Engineer: The target is a putative transcriptional regulator: MKKRASDSTGLGVLMVDVKQAAAMCNIGVSTVWKLVKNGKFPKPIAFTPKCVRWKRSDIVEWVKTLSTNDTSAA

The starting antibody Fv, numbered sequentially along each chain, is: VH: EVQLQQSGPELVQPGASVKISCKTSGYNFNRGIIHWVKQSHGKSLEWIGGILIVLDEPSYKQSFKDKATLTVDKSSSTAYMELNSLTSEDSAVYYCATINGRYWGQGTLVTVSA VL: DILLTQSPAILSVSPGERVSFSCRASQSVSWILHWFQQRINGSPRLLIEYATLLNSGIPSRFSGSGSGTDFTLTINSVESEDIADYYCQQTYSSTPTFGSGTKLEIK

Modelled complex:
């Protein structure tokens, strides 16, 4: 399963696989799957049962929520 | 505002243990990750380990597996690092930080007297 | 462990000059590299996340570029408050590592 053709350049709208998602979050791959199972991780997009991806931007935004609330002044 | 407030400086003897606290506020501690970083005088930063709080799942740099123990108290939003069997090589400033170092504690100076 | 080599160890520039900091990784870290500023007696401060993303609250004179093994932090017009040590960090591998640092001095 490949990213869309427009994303083949490796630029900012990339989809990431589980290894890349885990690295972005500084956790292990098995930990990503634990979080997904528990509903505590961004929902992946399953192109096939063996081709599961996330939008890079969704992971970036999720990582931000681990150290701030978007409304941290509340 | 997000704040990570660390416990004060420690002066200890070789062979002793120290437990450094990192009290957090201003964000959802239980969803987060706390990392611990060592900085010896005049040297770069060295990652010790981190703990994914929602799963209570620590990970360690191999060289620190027998030196450091990472724990959390979710009710007080506080992370802890215990360093055991201290030697002079453990004298450093120790930081806690959130994921990707977005926020850092002020550092805790540990001095192991010879 | 992935070694991050920062060069030069010291940059000495005048106010208003453009300065670039280099960070080279011993193997590819993709784009999962971050930049920090540390003023004397201060804690590190995140400037750039994931090679190019400017952290909230960081002045726009800071920018980051690169991927793979070669990364650059740039200050477009240096100000006196920028006197500090600068570090890169990779979190691509299971063992995050920091570079050796570059000290920025103002003439």
């Amino acid at each position: 399963m490949k990213k869309r053709a427009s994303d083949s350049t490796g630029l900012g709208v990339l989809m990431v696989d589980v290894k890349q998602a885990a690295a972005m979050c500084n956790i292990g791959v098995s930990t990503v799957w634990k979080l997904v199972k528990n509903g505590k991780f961004p929902k992946p997009i399953a192109f096939t049962p063996k081709c599961v991806r996330w939008k890079r931007s969704d992971i970036v935004e999720w990582v931000k929520t681990l150290s701030t609330n978007d409304t941290s002044a509340a | 505002e997000v704040q990570l407030q660390q416990s004060g400086p420690e002066l200890v003897q070789p062979g002793a243990s120290v437990k450094i606290s990192c009290k957090t506020s201003g964000y959802n501690f239980n969803r987060g990750i706390i990392h611990w970083v060592k900085q010896s005088h005049g040297k770069s930063l060295e990652w010790i380990g981190g703990i994914l709080i929602v799963l209570d799942e620590p990970s360690y740099k191999q060289s620190f597996k027998d030196k450091a123990t990472l724990t959390v108290d979710k009710s007080s939003s506080t992370a802890y690092m215990e360093l055991n069997s201290l030697t002079s090589e453990d004298s450093a400033v120790y930081y806690c930080a959130t994921i990707n170092g977005r926020y850092w504690g002020q550092g805790t100076l540990v001095t192991v007297s010879a | 462990d992935i070694l991050l080599t920062q060069s030069p160890a010291i940059l000495s520039v005048s106010p208003g000059e453009r300065v670039s900091f280099s960070c080279r990784a011993s193997q590819s870290v993709s784009w999962i590299l971050h930049w920090f500023q540390q003023r004397i007696n201060g804690s590190p401060r995140l400037l750039i996340e994931y090679a190019t993303l400017l952290n909230s609250g960081i002045p726009s004179r800071f920018s980051g570029s690169g991927s793979g093994t070669d990364f650059t932090l740039t200050i477009n017009s240096v100000e006196s408050e920028d006197i500090a040590d600068y570090y890169c960090q990779q979190t691509y591998s299971s063992t995050p590592t920091f570079g050796s640092g570059t000290k920025l001095e103002i003439k």

Analyst: All structures and binding outcomes here are computed, not measured.

Engineer: How does heavy Y27P+R102S+Y103M with light Y50F look for binding? All three heavy residues touch target Ser67, Tyr27 also meets Leu66 and Thr68, and light Tyr50 rests against target Met24 and Val60, hydrogen-bonding to the Met24 backbone.

Analyst: Poor; predicted binding deteriorates sharply, leaving no reliable placement. Phenylalanine lacks the hydroxyl for that bond, but any of these replacements could contribute.

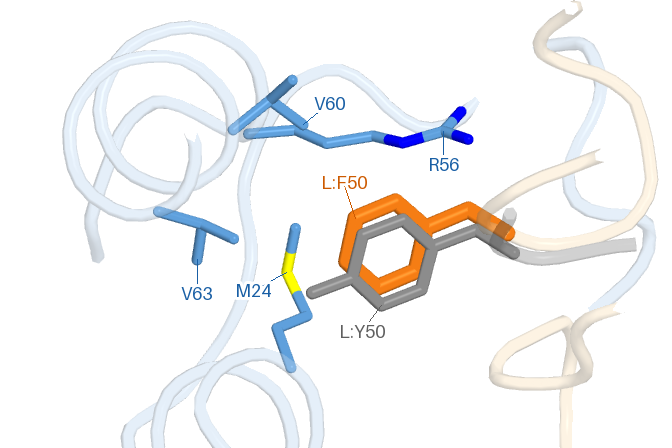
Light Y50F near target Met24 and Val60, with the old side chain gray, the new orange and the target blue. Dashes in these pictures mark polar contacts in a single prediction; the description keeps to bonds found in a majority of the models.

Engineer: Does heavy I33L+V54E+N100L with light S94G impair binding? Ile33 touches target Leu66, Val54 meets Lys40, and Asn100 grazes Met24 and Val63. Light Ser94 has no steady partner.

Analyst: No; predicted binding is about the same, so the start remains the incumbent. Glu54 forms a salt bridge with target Lys40 and Leu100 meets Val63, but Leu33 leaves Leu66. Gains and losses may cancel.

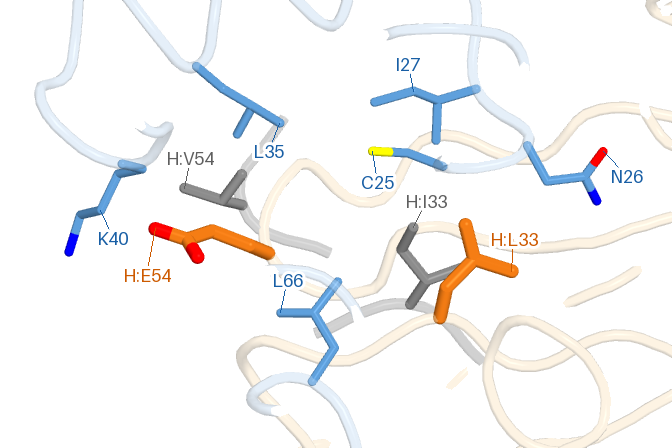
Heavy I33L+V54E near target Cys25, Lys40 and Leu66.

Engineer: Heavy Y103L with light Y50G: good idea or bad? These tyrosines touch target Ser67 and Met24/Val60, respectively.

Analyst: Bad idea; predicted binding drops steeply, with no dependable arrangement. Glycine removes both ring and hydroxyl, plausibly leaving that hydrophobic patch uncovered.

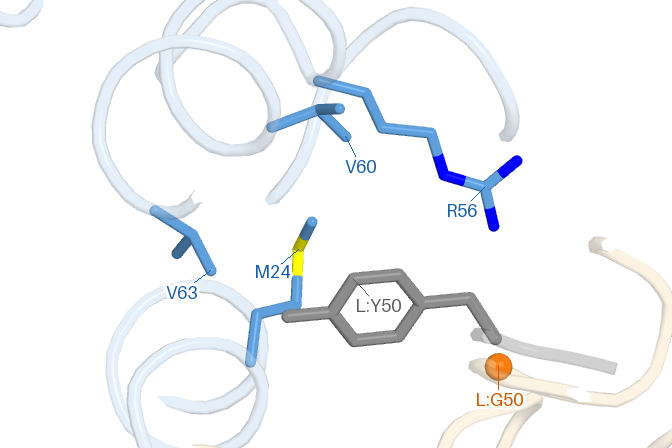
Light Y50G near target Met24 and Val60.

Engineer: How does heavy Y27T+N100L look? Tyr27 lies along target Leu66 to Thr68, while Asn100 brushes Met24 and Val63.

Analyst: Unremarkable, with predicted binding essentially unchanged, and neither is kept. Thr27 only skims target Ser67 to Asn69, while Leu100 meets Val63. The ring may be dispensable, or leucine may compensate.

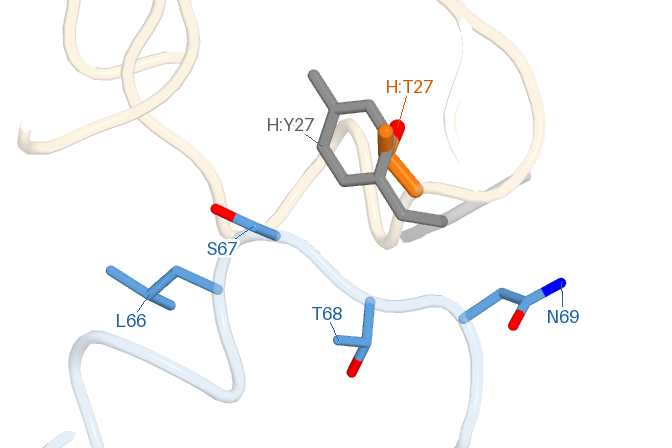
Heavy Y27T near target Leu66 to Asn69.

Engineer: Does heavy R31I+T98S+I99M with light Y50W impair binding? Arg31 hydrogen-bonds to target Thr65, Thr98 touches Ser67, Ile99 sits against Cys25, Val63 and Leu66, and light Tyr50 covers Met24.

Analyst: Yes, predicted binding is badly impaired, and the placement becomes uncertain. Tryptophan and methionine stay hydrophobic, so shape or lost hydrogen bonds may matter.

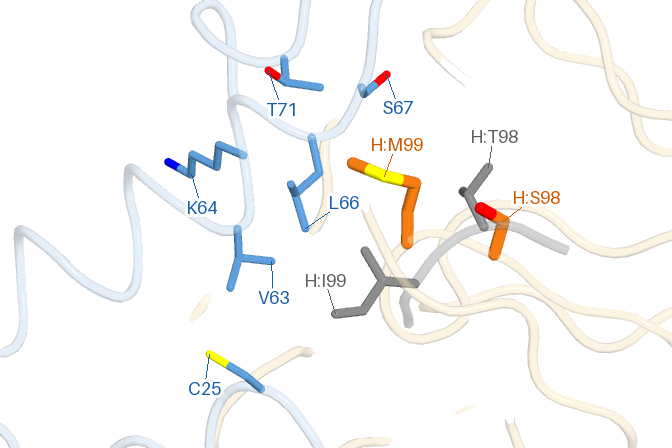
Heavy I99M+T98S near target Cys25, Val63, Leu66 and Ser67.

Engineer: Light Y50R+Y92L: good idea or bad? Tyr50 bonds to the target's Met24 backbone, and Tyr92 grazes Ala23.

Analyst: Bad idea; predicted binding plunges, with no trustworthy complex. Since Tyr92 makes so little contact, I suspect arginine, which brings charge to a hydrophobic patch near target Arg56.

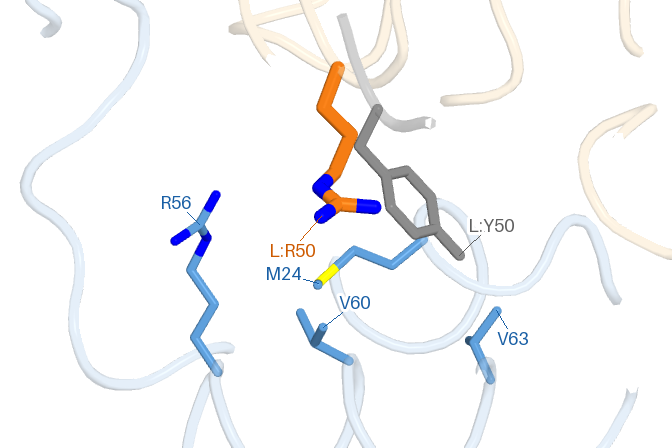
Light Y50R near target Met24, Arg56 and Val60.

Engineer: How does heavy I33L+R102E+Y103Q with light Y50G look? Ile33 meets target Leu66, Arg102 and Tyr103 meet Ser67, and light Tyr50 meets Met24 and Val60.

Analyst: Poor; predicted binding is far weaker, again without a settled position. Every round replacing light Tyr50 has collapsed, which implicates it, though it never changes alone.

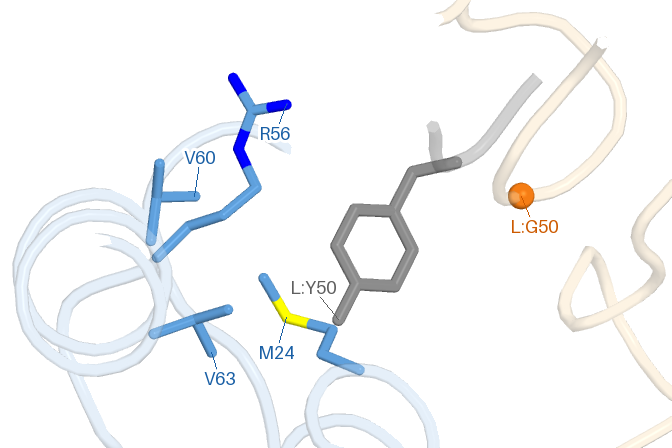
Light Y50G near target Met24, Val60 and Val63.

Engineer: Does heavy I99Y+Y103H with light Y92V+P96H impair binding? Heavy Ile99 touches target Cys25, Val63 and Leu66, and Tyr103 touches Ser67. Light Tyr92 and Pro96 skim target Ala23 and Asn26, respectively.

Analyst: Yes, severely in the prediction, which finds no convincing fit. A ring may be too bulky for Ile99's niche, though the other replacements cloud that reading.

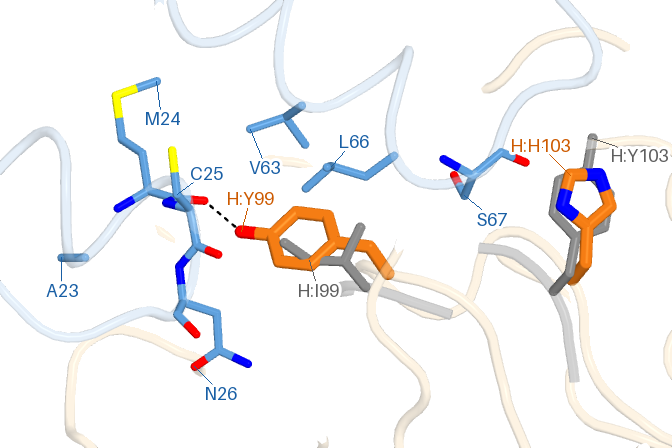
Heavy I99Y+Y103H near target Cys25, Val63, Leu66 and Ser67.

Engineer: Heavy N100L with light E49G: good idea or bad? Both old residues graze target Val63, and Asn100 also brushes Met24.

Analyst: Neither, really. Predicted binding holds steady, and the incumbent stays. Leu100 meets target Val63 while Gly49 loses touch. Heavy Arg102 gains a hydrogen bond to the target's Lys64 backbone, but heavy His35 loses one to Asn26. Leu100 seems tolerated, without evident benefit.

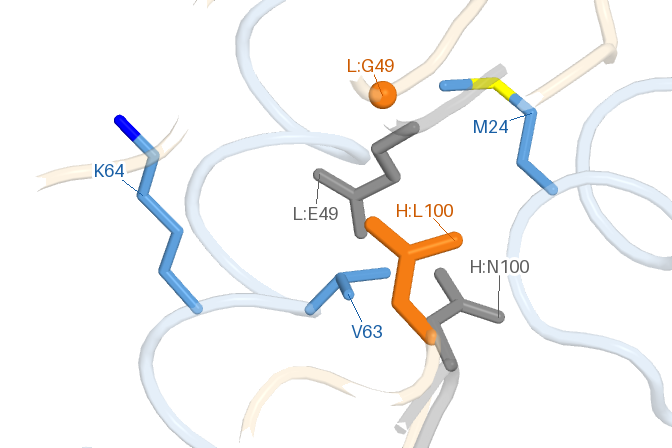
Heavy N100L and light E49G near target Met24, Val63 and Lys64.

Engineer: How does heavy R102H with light T52D look? Arg102 rests against target Ser67, and Thr52 has no lasting contact.

Analyst: Promising: predicted binding improves, making this the incumbent. His102 adds a hydrogen bond to target Ser67, and the heavy Tyr27 backbone bonds to Asn69. Light Asp52 grazes target Gly10 and Arg56, where its negative charge may help. Either replacement could be responsible.

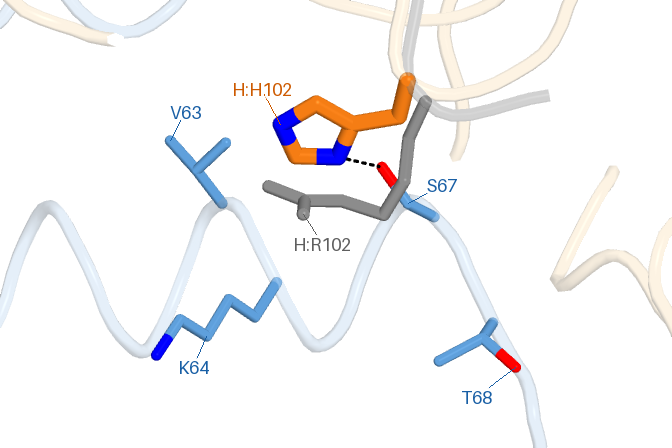
Heavy R102H near target Val63 and Ser67.

Engineer: Does heavy N28I+I99L impair binding? Asn28 skims target Thr65, Leu66, Thr68 and Asn69, while Ile99 now touches Cys25, Asn26 and Val63.

Analyst: Yes, predicted binding is impaired. Ile28 settles against target Leu66 to Thr68, but Leu99 loses Asn26, and the hydrogen bonds from heavy Tyr27 and His35 disappear. The added hydrophobic contact apparently cannot repay those losses.

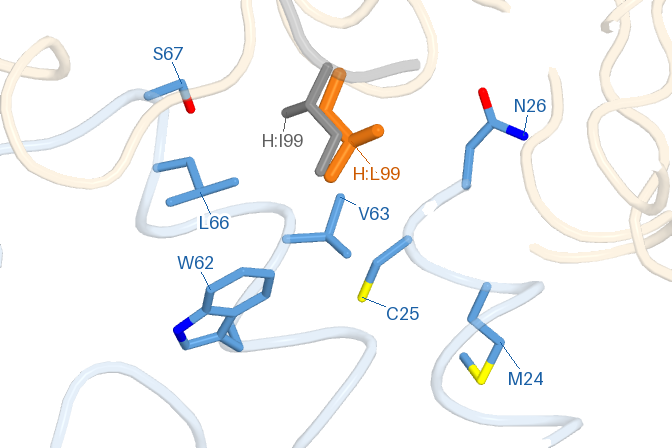
Heavy I99L near target Cys25, Asn26 and Val63.

Engineer: Light T91I+S94G: good idea or bad? Thr91 brushes target Ala23 and Asn26, and Ser94 lacks a regular partner.

Analyst: Good idea; predicted affinity rises, and both join the incumbent. Ile91 meets target Met24, Gly94 grazes Asn26, and light Pro96 closes against Asn26. Those same heavy Tyr27 and His35 bonds vanish, so neither looks essential. Burying Met24 probably helps, although glycine may contribute.

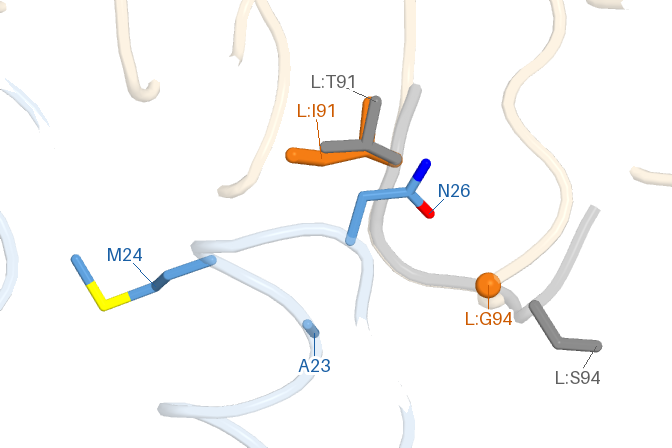
Light T91I+S94G near target Ala23, Met24 and Asn26.

Engineer: How does heavy L52V+N100R with light D52K+G94D look? Heavy Leu52 touches target Leu35, and Asn100 grazes Met24 and Val63. Light Asp52 and Gly94 skim target Leu11 and Asn26, respectively.

Analyst: Poor; predicted binding deteriorates drastically, with no credible docking. Arginine may be too large and charged for a spot that accepts asparagine and leucine, but the cause is unresolved.

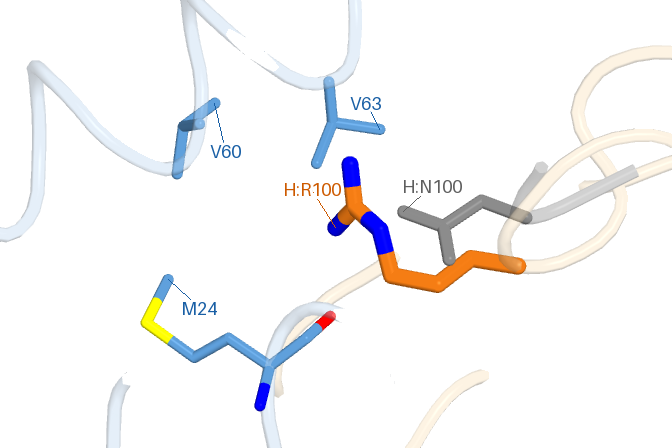
Heavy N100R near target Met24, Val60 and Val63.

Engineer: Does heavy G26N+H35L+Y103S with light E49D impair binding? Gly26 has no steady contact, His35 touches target Asn26, Tyr103 touches Ser67, and light Glu49 brushes Val63.

Analyst: Yes, predicted binding is greatly impaired. Heavy Asn26 only skims target Ser67 to Asn69, and the other new residues lose contact. Heavy Asn100 gains a bond to the target's Met24 backbone, but heavy Asn28 and His102 lose theirs to Asn69 and Ser67. The interface probably loosens in several places.

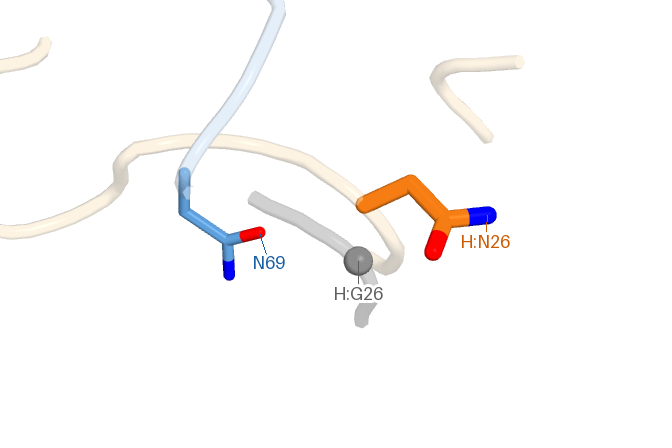
Heavy G26N near target Asn69.

Engineer: Heavy I53P with light D52S: good idea or bad? Ile53 makes no consistent contact, and Asp52 grazes target Leu11.

Analyst: Bad idea; predicted binding drops sharply. Neither new residue holds the target, yet the binder shifts, and heavy Ile99 loses target Cys25. Proline may distort heavy CDR2, or the aspartate's charge may be missed.

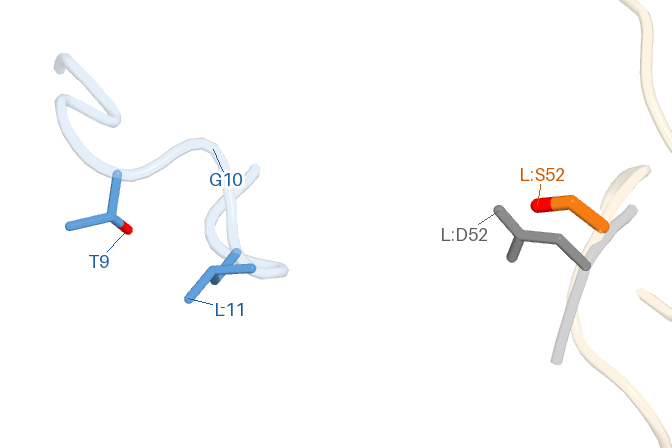
Light D52S near target Thr9, Gly10 and Leu11.

Engineer: How does heavy R31S+T98Q look? In the incumbent, these only brush target Leu66 and Ser67, respectively.

Analyst: Poor; predicted binding falls a long way. Ser31 still grazes target Leu66 and Gln98 presses against Ser67, but heavy Tyr27 loses both and heavy Ile99 loses Cys25. The longer glutamine may displace its neighbors.

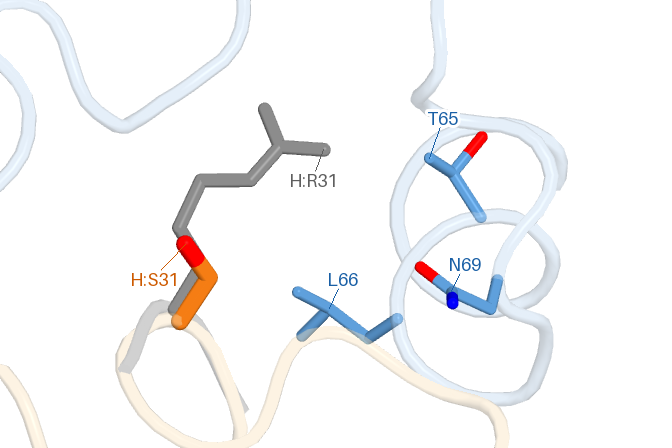
Heavy R31S near target Thr65, Leu66 and Asn69.

Engineer: Does heavy N28D+N30D+Y103R with light S30E impair binding? The Asn28 backbone bonds to target Asn69, and Tyr103 touches Ser67. Heavy Asn30 and light Ser30 have no steady partners.

Analyst: No, it improves predicted binding, and all are kept. Light Glu30 hydrogen-bonds to target Gln20, and heavy Arg31 regains Thr65, although heavy His102 loses its Ser67 bond. Arg103 merely grazes target Ser67, and neither aspartate makes steady contact. Added negative charge may suit this basic target, but no replacement is isolated.

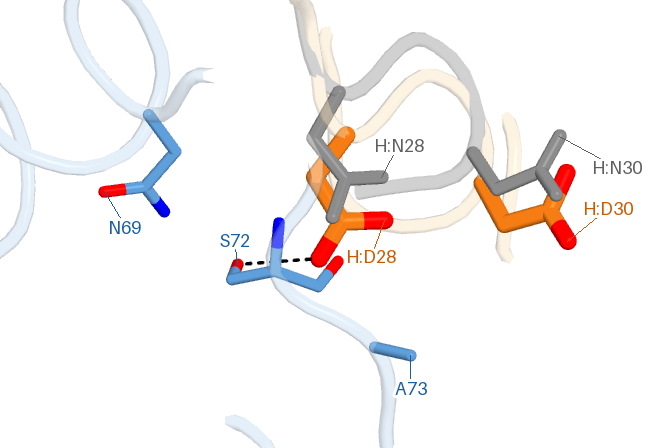
Heavy N28D+N30D near target Asn69, Ser72 and Ala73.

Engineer: Which design comes out best overall?

Analyst: That one, predicted to bind far better than the start, with a confidently modelled interface. It carries heavy N28D+N30D+R102H+Y103R and light S30E+T52D+T91I+S94G: VH: EVQLQQSGPELVQPGASVKISCKTSGYDFDRGIIHWVKQSHGKSLEWIGGILIVLDEPSYKQSFKDKATLTVDKSSSTAYMELNSLTSEDSAVYYCATINGHRWGQGTLVTVSA VL: DILLTQSPAILSVSPGERVSFSCRASQSVEWILHWFQQRINGSPRLLIEYADLLNSGIPSRFSGSGSGTDFTLTINSVESEDIADYYCQQIYSGTPTFGSGTKLEIK

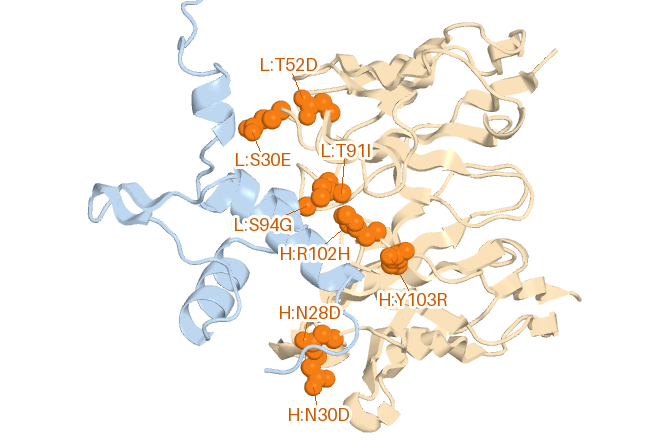
The final complex, with the target pale blue, the binder pale orange and changed side chains as orange spheres.

Engineer: What does this target want from a binder?

Analyst: The predictions favor hydrophobic cover around target Met24 and Val60, from light Trp31, Ile32, Tyr50, Leu53 and Ile91, with Tyr50 also bonding to the Met24 backbone. They favor branched heavy Ile99 against target Cys25, Val63 and Leu66. Heavy Leu52 and Leu55 cover target Leu35, though their importance is never tested separately.

Around these, the favored design uses polar partners: light Glu30 for target Gln20, heavy Glu57 for Thr31 and Lys34, heavy Arg31 for Thr65, and heavy Thr98 and His102 for Ser67. Heavy position 103 need not be aromatic.

The predictions discourage replacing light Tyr50 or heavy Ile99, even conservatively, and warn against proline at heavy 53, arginine at heavy 100 or losing light Asp52. Each warning comes from combined replacements, so it marks a suspect rather than a proven cause.